Engineer: The target is a VOC family protein from Histidinibacterium.

Target sequence: MSPAAQDSSAPAWMAPGRSRVSTFLVCDSPIEVAGFAKTVFGAEERRAPLFRSDGRLWNLELALGEHTIMLGEATDGMRRPGFVYVHVPDADATYRAALDAGGRPVMEPEDRFYGDRDGGVEDIGGNWWWIASHRETLDDGEIEARAADFEAEGQPS

Starting minibinder: MSEAEREIERLEAALAIVEEKMAELRAQLSGLGLGKISDEFWEKYLPLHEAMSEYRFRIRELRR

This is the structural model for those sequences.
């Protein structure tokens, strides 16, 4: 039995409670985007949202399992779609929940050559959420063979 | 109606057009998978997303 690794404190150079890598979505309607993530993926707020004096969201921090998602309100100079791939127990059920929560369909879930069943929606803030369930673990050779078959489908003659 | 309210109406009409175009583009992705989304799709979609974001921002500012 390995000794339990118990870290009673984060390194001094890490903000407490944050993950080593965080997703930062800077988008329109970030409060509504947070609500979407809570409803669809079970994300939880870690602290009270921080607002600028003009009422725009400065920062809202969500926990999604062990990971940190930060949200901020877009300005004219900073608007990019976010693209987040999220593993869930049941991609079909979560995709339907995402549509029910106001997500707009991008792709219905399908079994993909790389062993996931995945599909995606766009939230009101314009972020893409790809919703995936792992179905089959493949070695590198199997993935490569399937990738080649996938590329050959639909190729112009 | 105030000037701000008239501008909001114009922006909302433009926003609706942009959102409809974006939905049409997203519908073309059905059945493809991520690896088959073309550069042409992104060249069309990203500017629309920028316009959508700008219109939403301007509406919010006018409503303050």
């Amino acid at each position: 039995m390995s000794p339990a690794a118990q870290d009673s404190s984060a390194p001094a150079w890490m903000a407490p409670g944050r993950s080593r890598v965080s997703t930062f979505l800077v988008c329109d309607s970030p409060i509504e985007v947070a609500g979407f993530a809570k409803t669809v993926f079970g994300a939880e707020e870690r602290r009270a949202p921080l607002f600028r004096s003009d009422g725009r969201l400065w920062n809202l921090e969500l926990a999604l399992g062990e990971h940190t998602i930060m949200l901020g309100e877009a300005t004219d100079g900073m608007r990019r779609p976010g693209f987040v791939y999220v593993h869930v127990p049941d991609a079909d059920a979560t995709y339907r929940a995402a549509l029910d929560a106001g997500g707009r369909p991008v792709m219905e879930p399908e079994d993909r050559f790389y062993g996931d069943r995945d599909g995606g929606v766009e939230d009101i803030g314009g972020n893409w959420w790809w919703i995936a369930s792992h179905r089959e673990t493949l070695d590198d050779g199997e993935i490569e063979a399937r990738a080649a078959d996938f590329e050959a489908e639909g190729q112009p003659s | 109606m105030s000037e701000a309210e008239r501008e909001i109406e114009r922006l909302e009409a433009a926003l609706a057009i942009v959102e409809e175009k974006m939905a049409e583009l997203r519908a073309q992705l059905s059945g493809l998978g991520l690896g088959k989304i073309s550069d042409e799709f992104w060249e069309k979609y990203l500017p629309l997303h920028e316009a959508m974001s700008e219109y939403r921002f301007r509406i919010r500012e006018l409503r303050r």

Analyst: All structures and binding effects discussed here come from computation rather than measurement.

Engineer: What does R26K+L29K do to the binder?

Analyst: Predicted affinity decreases sharply. In the starting design, the binder's R26 on helix 1 forms a salt bridge with target E122, hydrogen-bonds to the P105 backbone and lies against R104 and V106. Its loop residue L29 covers target M107 and W128. The mutant has no reliable pose, but lysine plausibly offers fewer hydrogen bonds at 26 and puts charge on a greasy patch at 29. The starting design remains the incumbent.

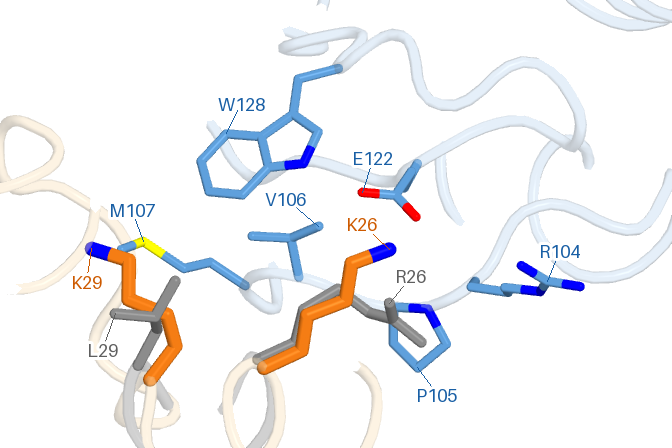
R26K+L29K overlaid on the earlier pose near target R104, M107, E122 and W128, with old side chains gray, new ones orange and target residues blue. Only one of the repeated predictions is pictured each time, with dashes for its possible hydrogen bonds; the text follows the consensus of the predictions, so the two can differ.

Engineer: And F41L?

Analyst: A large predicted loss, so it is dropped. The binder's F41, on helix 2, rests against target W128. No dependable pose emerges with leucine, which is also hydrophobic, suggesting that the ring's size or flat face matters.

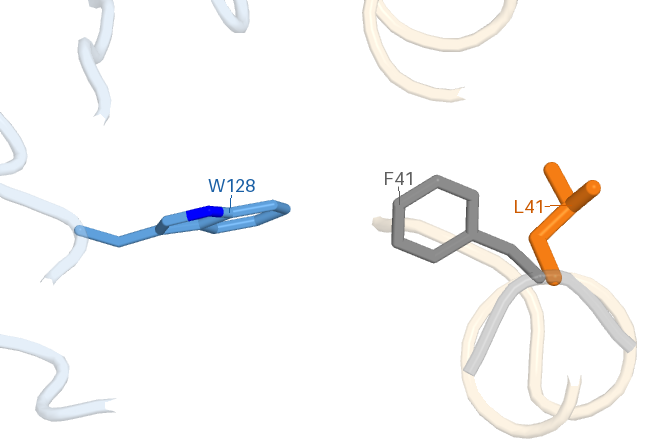
F41L overlaid on the earlier pose beside target W128.

Engineer: How does I37M+R56E fare?

Analyst: It is predicted to bind worse and is not kept. The binder's loop residue I37 sits on target M107 and W128, while R56 on helix 2 hydrogen-bonds to the I124 backbone. Glutamate would remove a like-charge approach to target R104, but cannot donate that bond, and methionine is floppier than isoleucine. With the pose uncertain, either could be responsible.

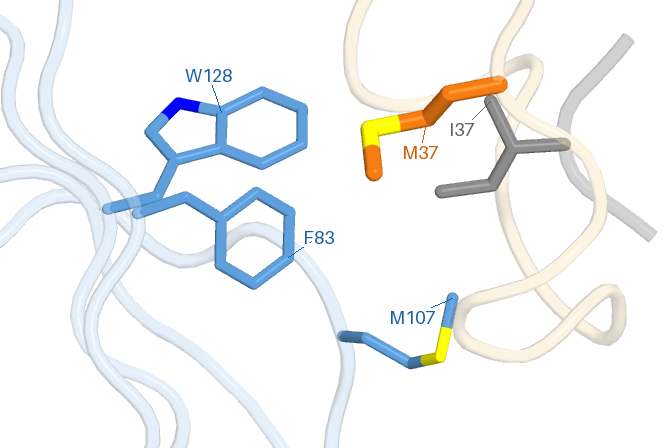
I37M with target F83, M107 and W128.

Engineer: What about L34K+S53R?

Analyst: Predicted affinity decreases, and the incumbent stands. In the binder's loop, L34 contacts target F83 and W130. On helix 2, S53 hydrogen-bonds to target D28 and nestles against R79. The mutant's placement is unclear, though lysine may suit the aromatic patch poorly, and arginine could crowd or repel R79.

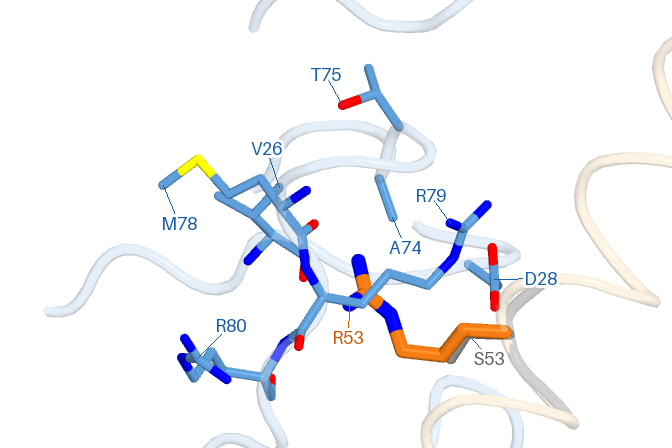
S53R overlaid on the earlier pose near target D28, T75 and R79.

Engineer: What happens with M52W?

Analyst: It brings a predicted gain. Methionine at this helix 2 position has no consistent target contact, whereas tryptophan lies across target I124, G125 and G126. Glycines leave the backbone exposed, which probably suits a broad, flat ring. The binder's R56 also gains a hydrogen bond to target S29 and no longer sits close to the positive R104. This mutant becomes the incumbent.

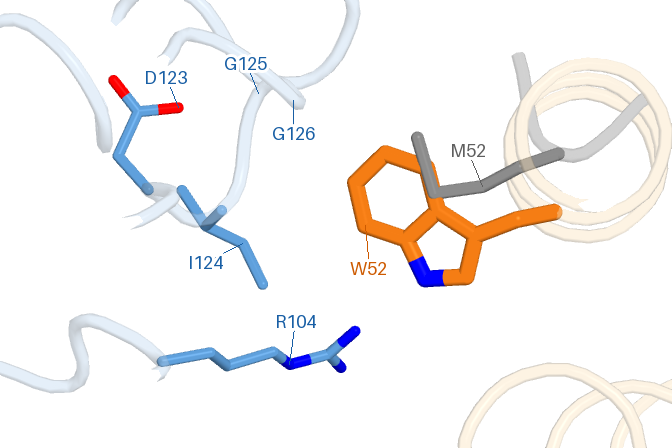
M52W with target I124, G125 and G126.

Engineer: How does E19W+W42F+R60N compare with that?

Analyst: It is predicted to diminish binding greatly, and is discarded. The binder's E19 on helix 1 pairs with target R104. On helix 2, W42 touches target W128, and R60 forms salt bridges with D28 and E73. No trustworthy pose remains. The mutations remove the charges behind those pairings and shrink an aromatic contact, so the blame cannot be apportioned.

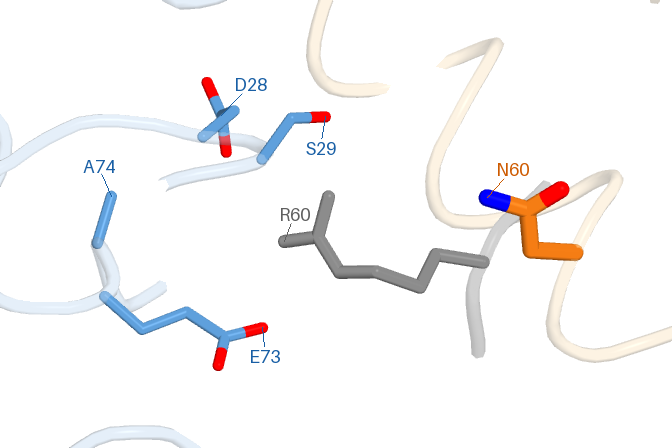
R60N with target D28, S29 and E73.

Engineer: And L32K+F57R?

Analyst: Predicted affinity increases. On helix 2, the binder's F57 lies against target D76, an odd partner for a nonpolar ring. Arginine there forms salt bridges with D28 and D76 and contacts T75, despite the positive R79 nearby. Target R79 also gains hydrogen bonds to binder H49 and S53 and a salt bridge to E50. Loop position 32 only grazes the target before and after. Charge matching at 57 is the likelier explanation, though it is not isolated. Both mutations join the incumbent.

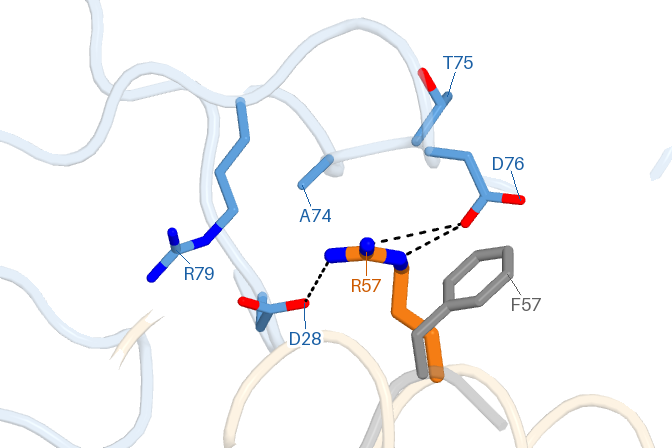
F57R with target D28, T75, D76 and R79.

Engineer: What does K32Y+R56F give?

Analyst: A steep predicted loss, leaving the incumbent unchanged. The binder's K32 merely brushes target R112 and F150, but R56 lies against I124 and hydrogen-bonds to its backbone and to S29. The new pose is unreliable. Phenylalanine, like the earlier glutamate, cannot donate those bonds, a possible common cause, although both come with a second mutation.

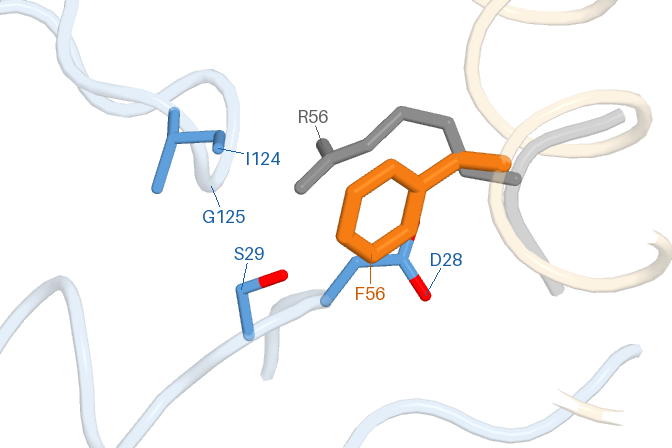
R56F with target S29, I124 and G125.

Engineer: What about L34F+I37Y in the loop?

Analyst: That mutant is predicted to bind much worse and is set aside. The binder's L34 meets target F83 and W130, and I37 meets M107 and W128. Rings might seem natural partners for these, but no convincing pose forms. Perhaps the loop lacks room for the added bulk.

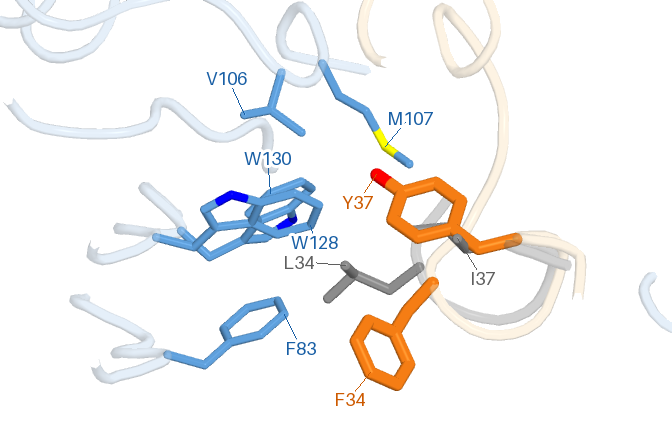
L34F+I37Y overlaid on the earlier pose near target F83, M107, W128 and W130.

Engineer: And E19K+K32D?

Analyst: Predicted affinity drops markedly, so neither reversal is retained. In the incumbent, binder E19 only skims target R104, and K32 skims R112 and F150. Lysine at 19 might repel R104, but the mutant has no secure pose, and such faint contacts do not explain so large a loss.

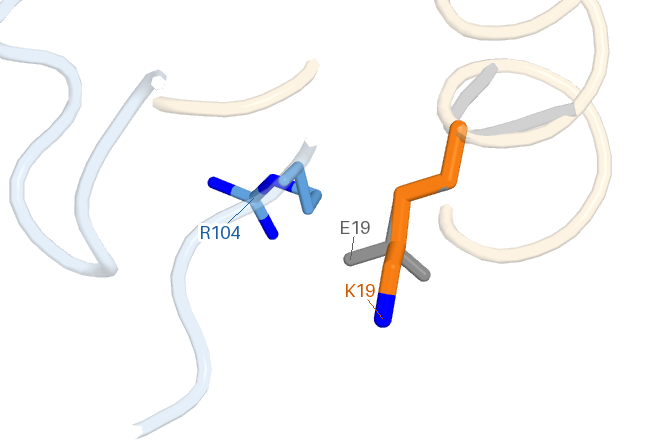
E19K overlaid on the earlier pose beside target R104.

Engineer: How does L34Y+E50P+S53Q turn out?

Analyst: The predicted loss is severe, with no credible pose, and the incumbent stays. Binder E50 forms a salt bridge with target R79, and S53 hydrogen-bonds to D28 and R79. Proline removes the charge and may distort helix 2, while glutamine may be too long for serine's place. Tyrosine at 34 also adds bulk against target F83 and W130. Any of these could contribute.

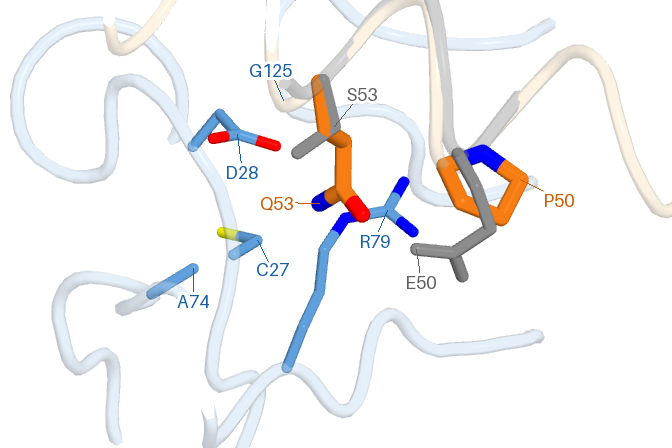
S53Q and E50P overlaid on the earlier pose near target D28 and R79.

Engineer: What about L34P+L46N+Y55L?

Analyst: It is predicted to boost binding, and all three enter the incumbent. Proline at binder position 34 keeps leucine's contacts with target F83 and W130. Compact and nonpolar, it may also stiffen the loop. Helix 2 positions 46 and 55 have no lasting target contact in either form. Binder K36 even loses its hydrogen bond to the target's F150 backbone, and I37 loses contact with M107, so the contacts do not account for the gain.

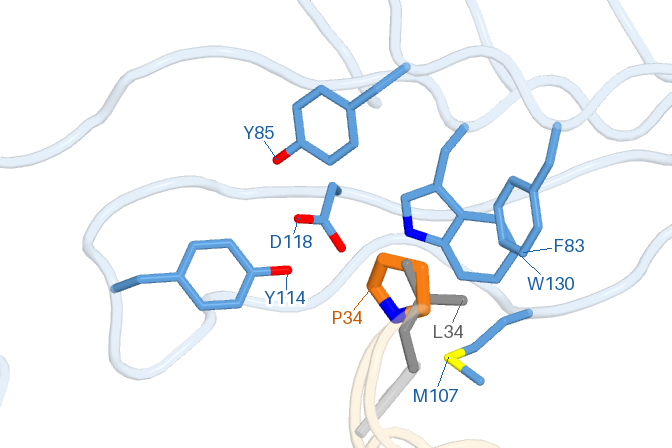
L34P with target F83, Y85 and W130.

Engineer: What does I37G+R60L do?

Analyst: Predicted affinity falls a long way, and the mutant is rejected. Glycine removes the binder side chain resting on target W128 and may loosen the loop. Leucine at 60 cannot reproduce arginine's salt bridge with target E73. Both are plausible costs, though the resulting pose is too uncertain to check.

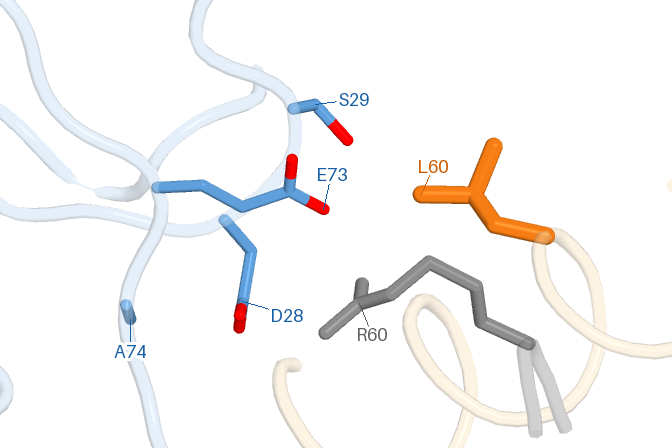
R60L with target D28, S29 and E73.

Engineer: And L29F+G31A?

Analyst: Binding is predicted to be far weaker, so the incumbent holds. Both binder loop residues touch the target only lightly: L29 at V106, M107 and W128, and G31 at M107, E110 and R112. The mutant lacks a well-defined pose. The loop may need glycine's backbone freedom or lack space for a ring, but the contacts leave this unresolved.

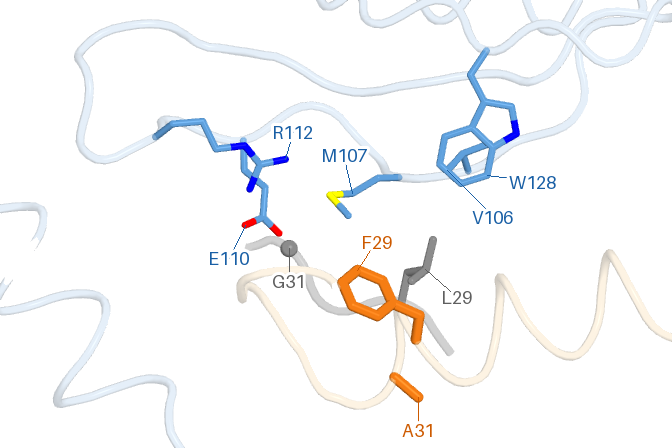
L29F+G31A overlaid on the earlier pose near target M107, R112 and W128.

Engineer: How about L29I+S53M?

Analyst: It gives a heavy predicted loss and is not adopted. Isoleucine keeps binder position 29 hydrophobic near target M107 but changes its branching. Methionine at 53 lacks the hydroxyl that bonds to target D28 and R79. That seems the more obvious cost, although the pose is doubtful and neither mutation appears alone.

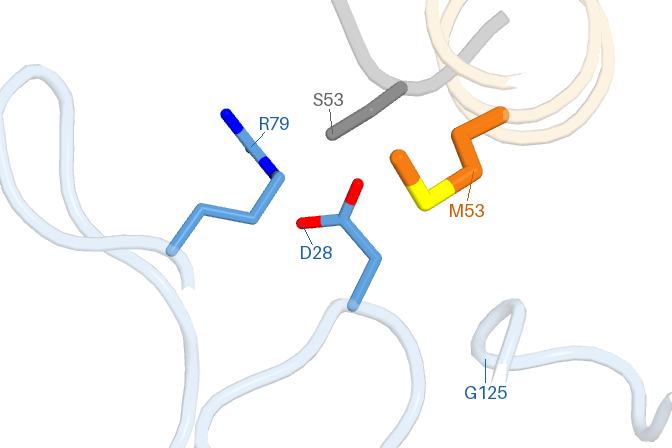
S53M with target D28, R79 and G125.

Engineer: What happens with S30D+K36Y?

Analyst: This mutant is predicted to bind better. The binder's loop residue K36 contacts target F150 and forms a salt bridge with E151. Tyrosine gives up the bridge but stays against F150, where an aromatic partner may fit well. Position 30 goes from grazing target M107 to no regular contact, while binder L29 and I37 both settle onto M107. A better-seated loop could explain the gain, with credit unassigned between the mutations. Both are carried into the incumbent.

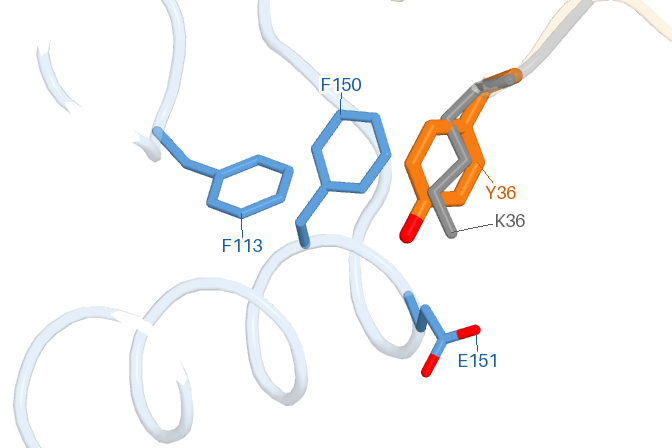
K36Y with target F113, F150 and E151.

Engineer: And F41L+S53T?

Analyst: Predicted affinity decreases substantially, with no reliable pose, and the incumbent is kept. Threonine retains a hydroxyl that could reach target D28 and R79, but adds a methyl group. F41L, which removes a binder ring from target W128, already gives a large predicted loss alone, so this says little about threonine.

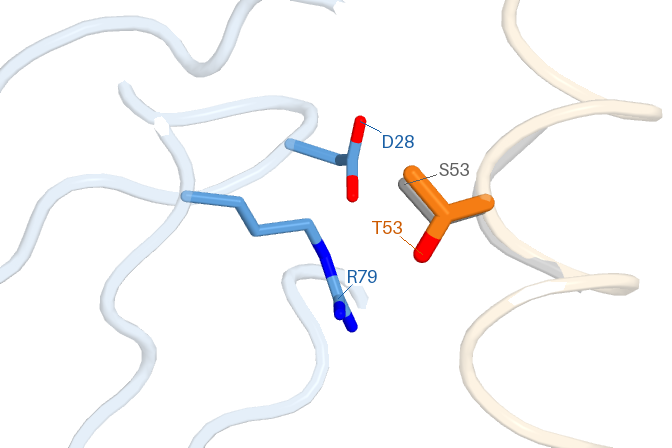
S53T overlaid on the earlier pose beside target D28 and R79.

Engineer: Which design is best overall?

Analyst: The one carrying S30D+L32K+L34P+K36Y+L46N+M52W+Y55L+F57R. It is predicted to bind far better than the start, with a confidently modelled interface.

Its sequence: MSEAEREIERLEAALAIVEEKMAELRAQLDGKGPGYISDEFWEKYNPLHEAWSELRRRIRELRR

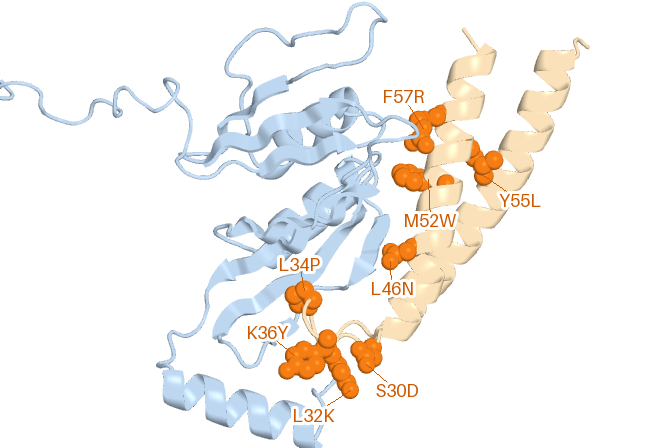
The final complex, with the target pale blue, the binder pale orange and side chains that differ from the start as orange spheres.

Engineer: What does this target want from a binder?

Analyst: The predictions favor nonpolar cover for the target's hydrophobic face: binder L29 and I37 on M107, and I37, F41, W42 and Y45 around W128. They also favor compact P34 against F83 and W130, Y36 against F150, and a broad ring at 52 over I124 to G126. The single mutations give the clearest evidence, supporting F41 and W52.

Around that face, the predictions favor matched polar partners. Binder E19 pairs with target R104, and R26, Y45 and H49 engage E122. Binder H49, E50 and the small S53 hold target R79, R56 bonds to S29 and the I124 backbone, and R57 pairs with D28 and D76.

They disfavor shrinking F41 to leucine. More tentatively, since the evidence comes from combined mutations, they argue against charges or bulky rings at 29 and 34, replacing I37, proline at 50, longer side chains at 53, and giving up arginine at 26, 56 or 60.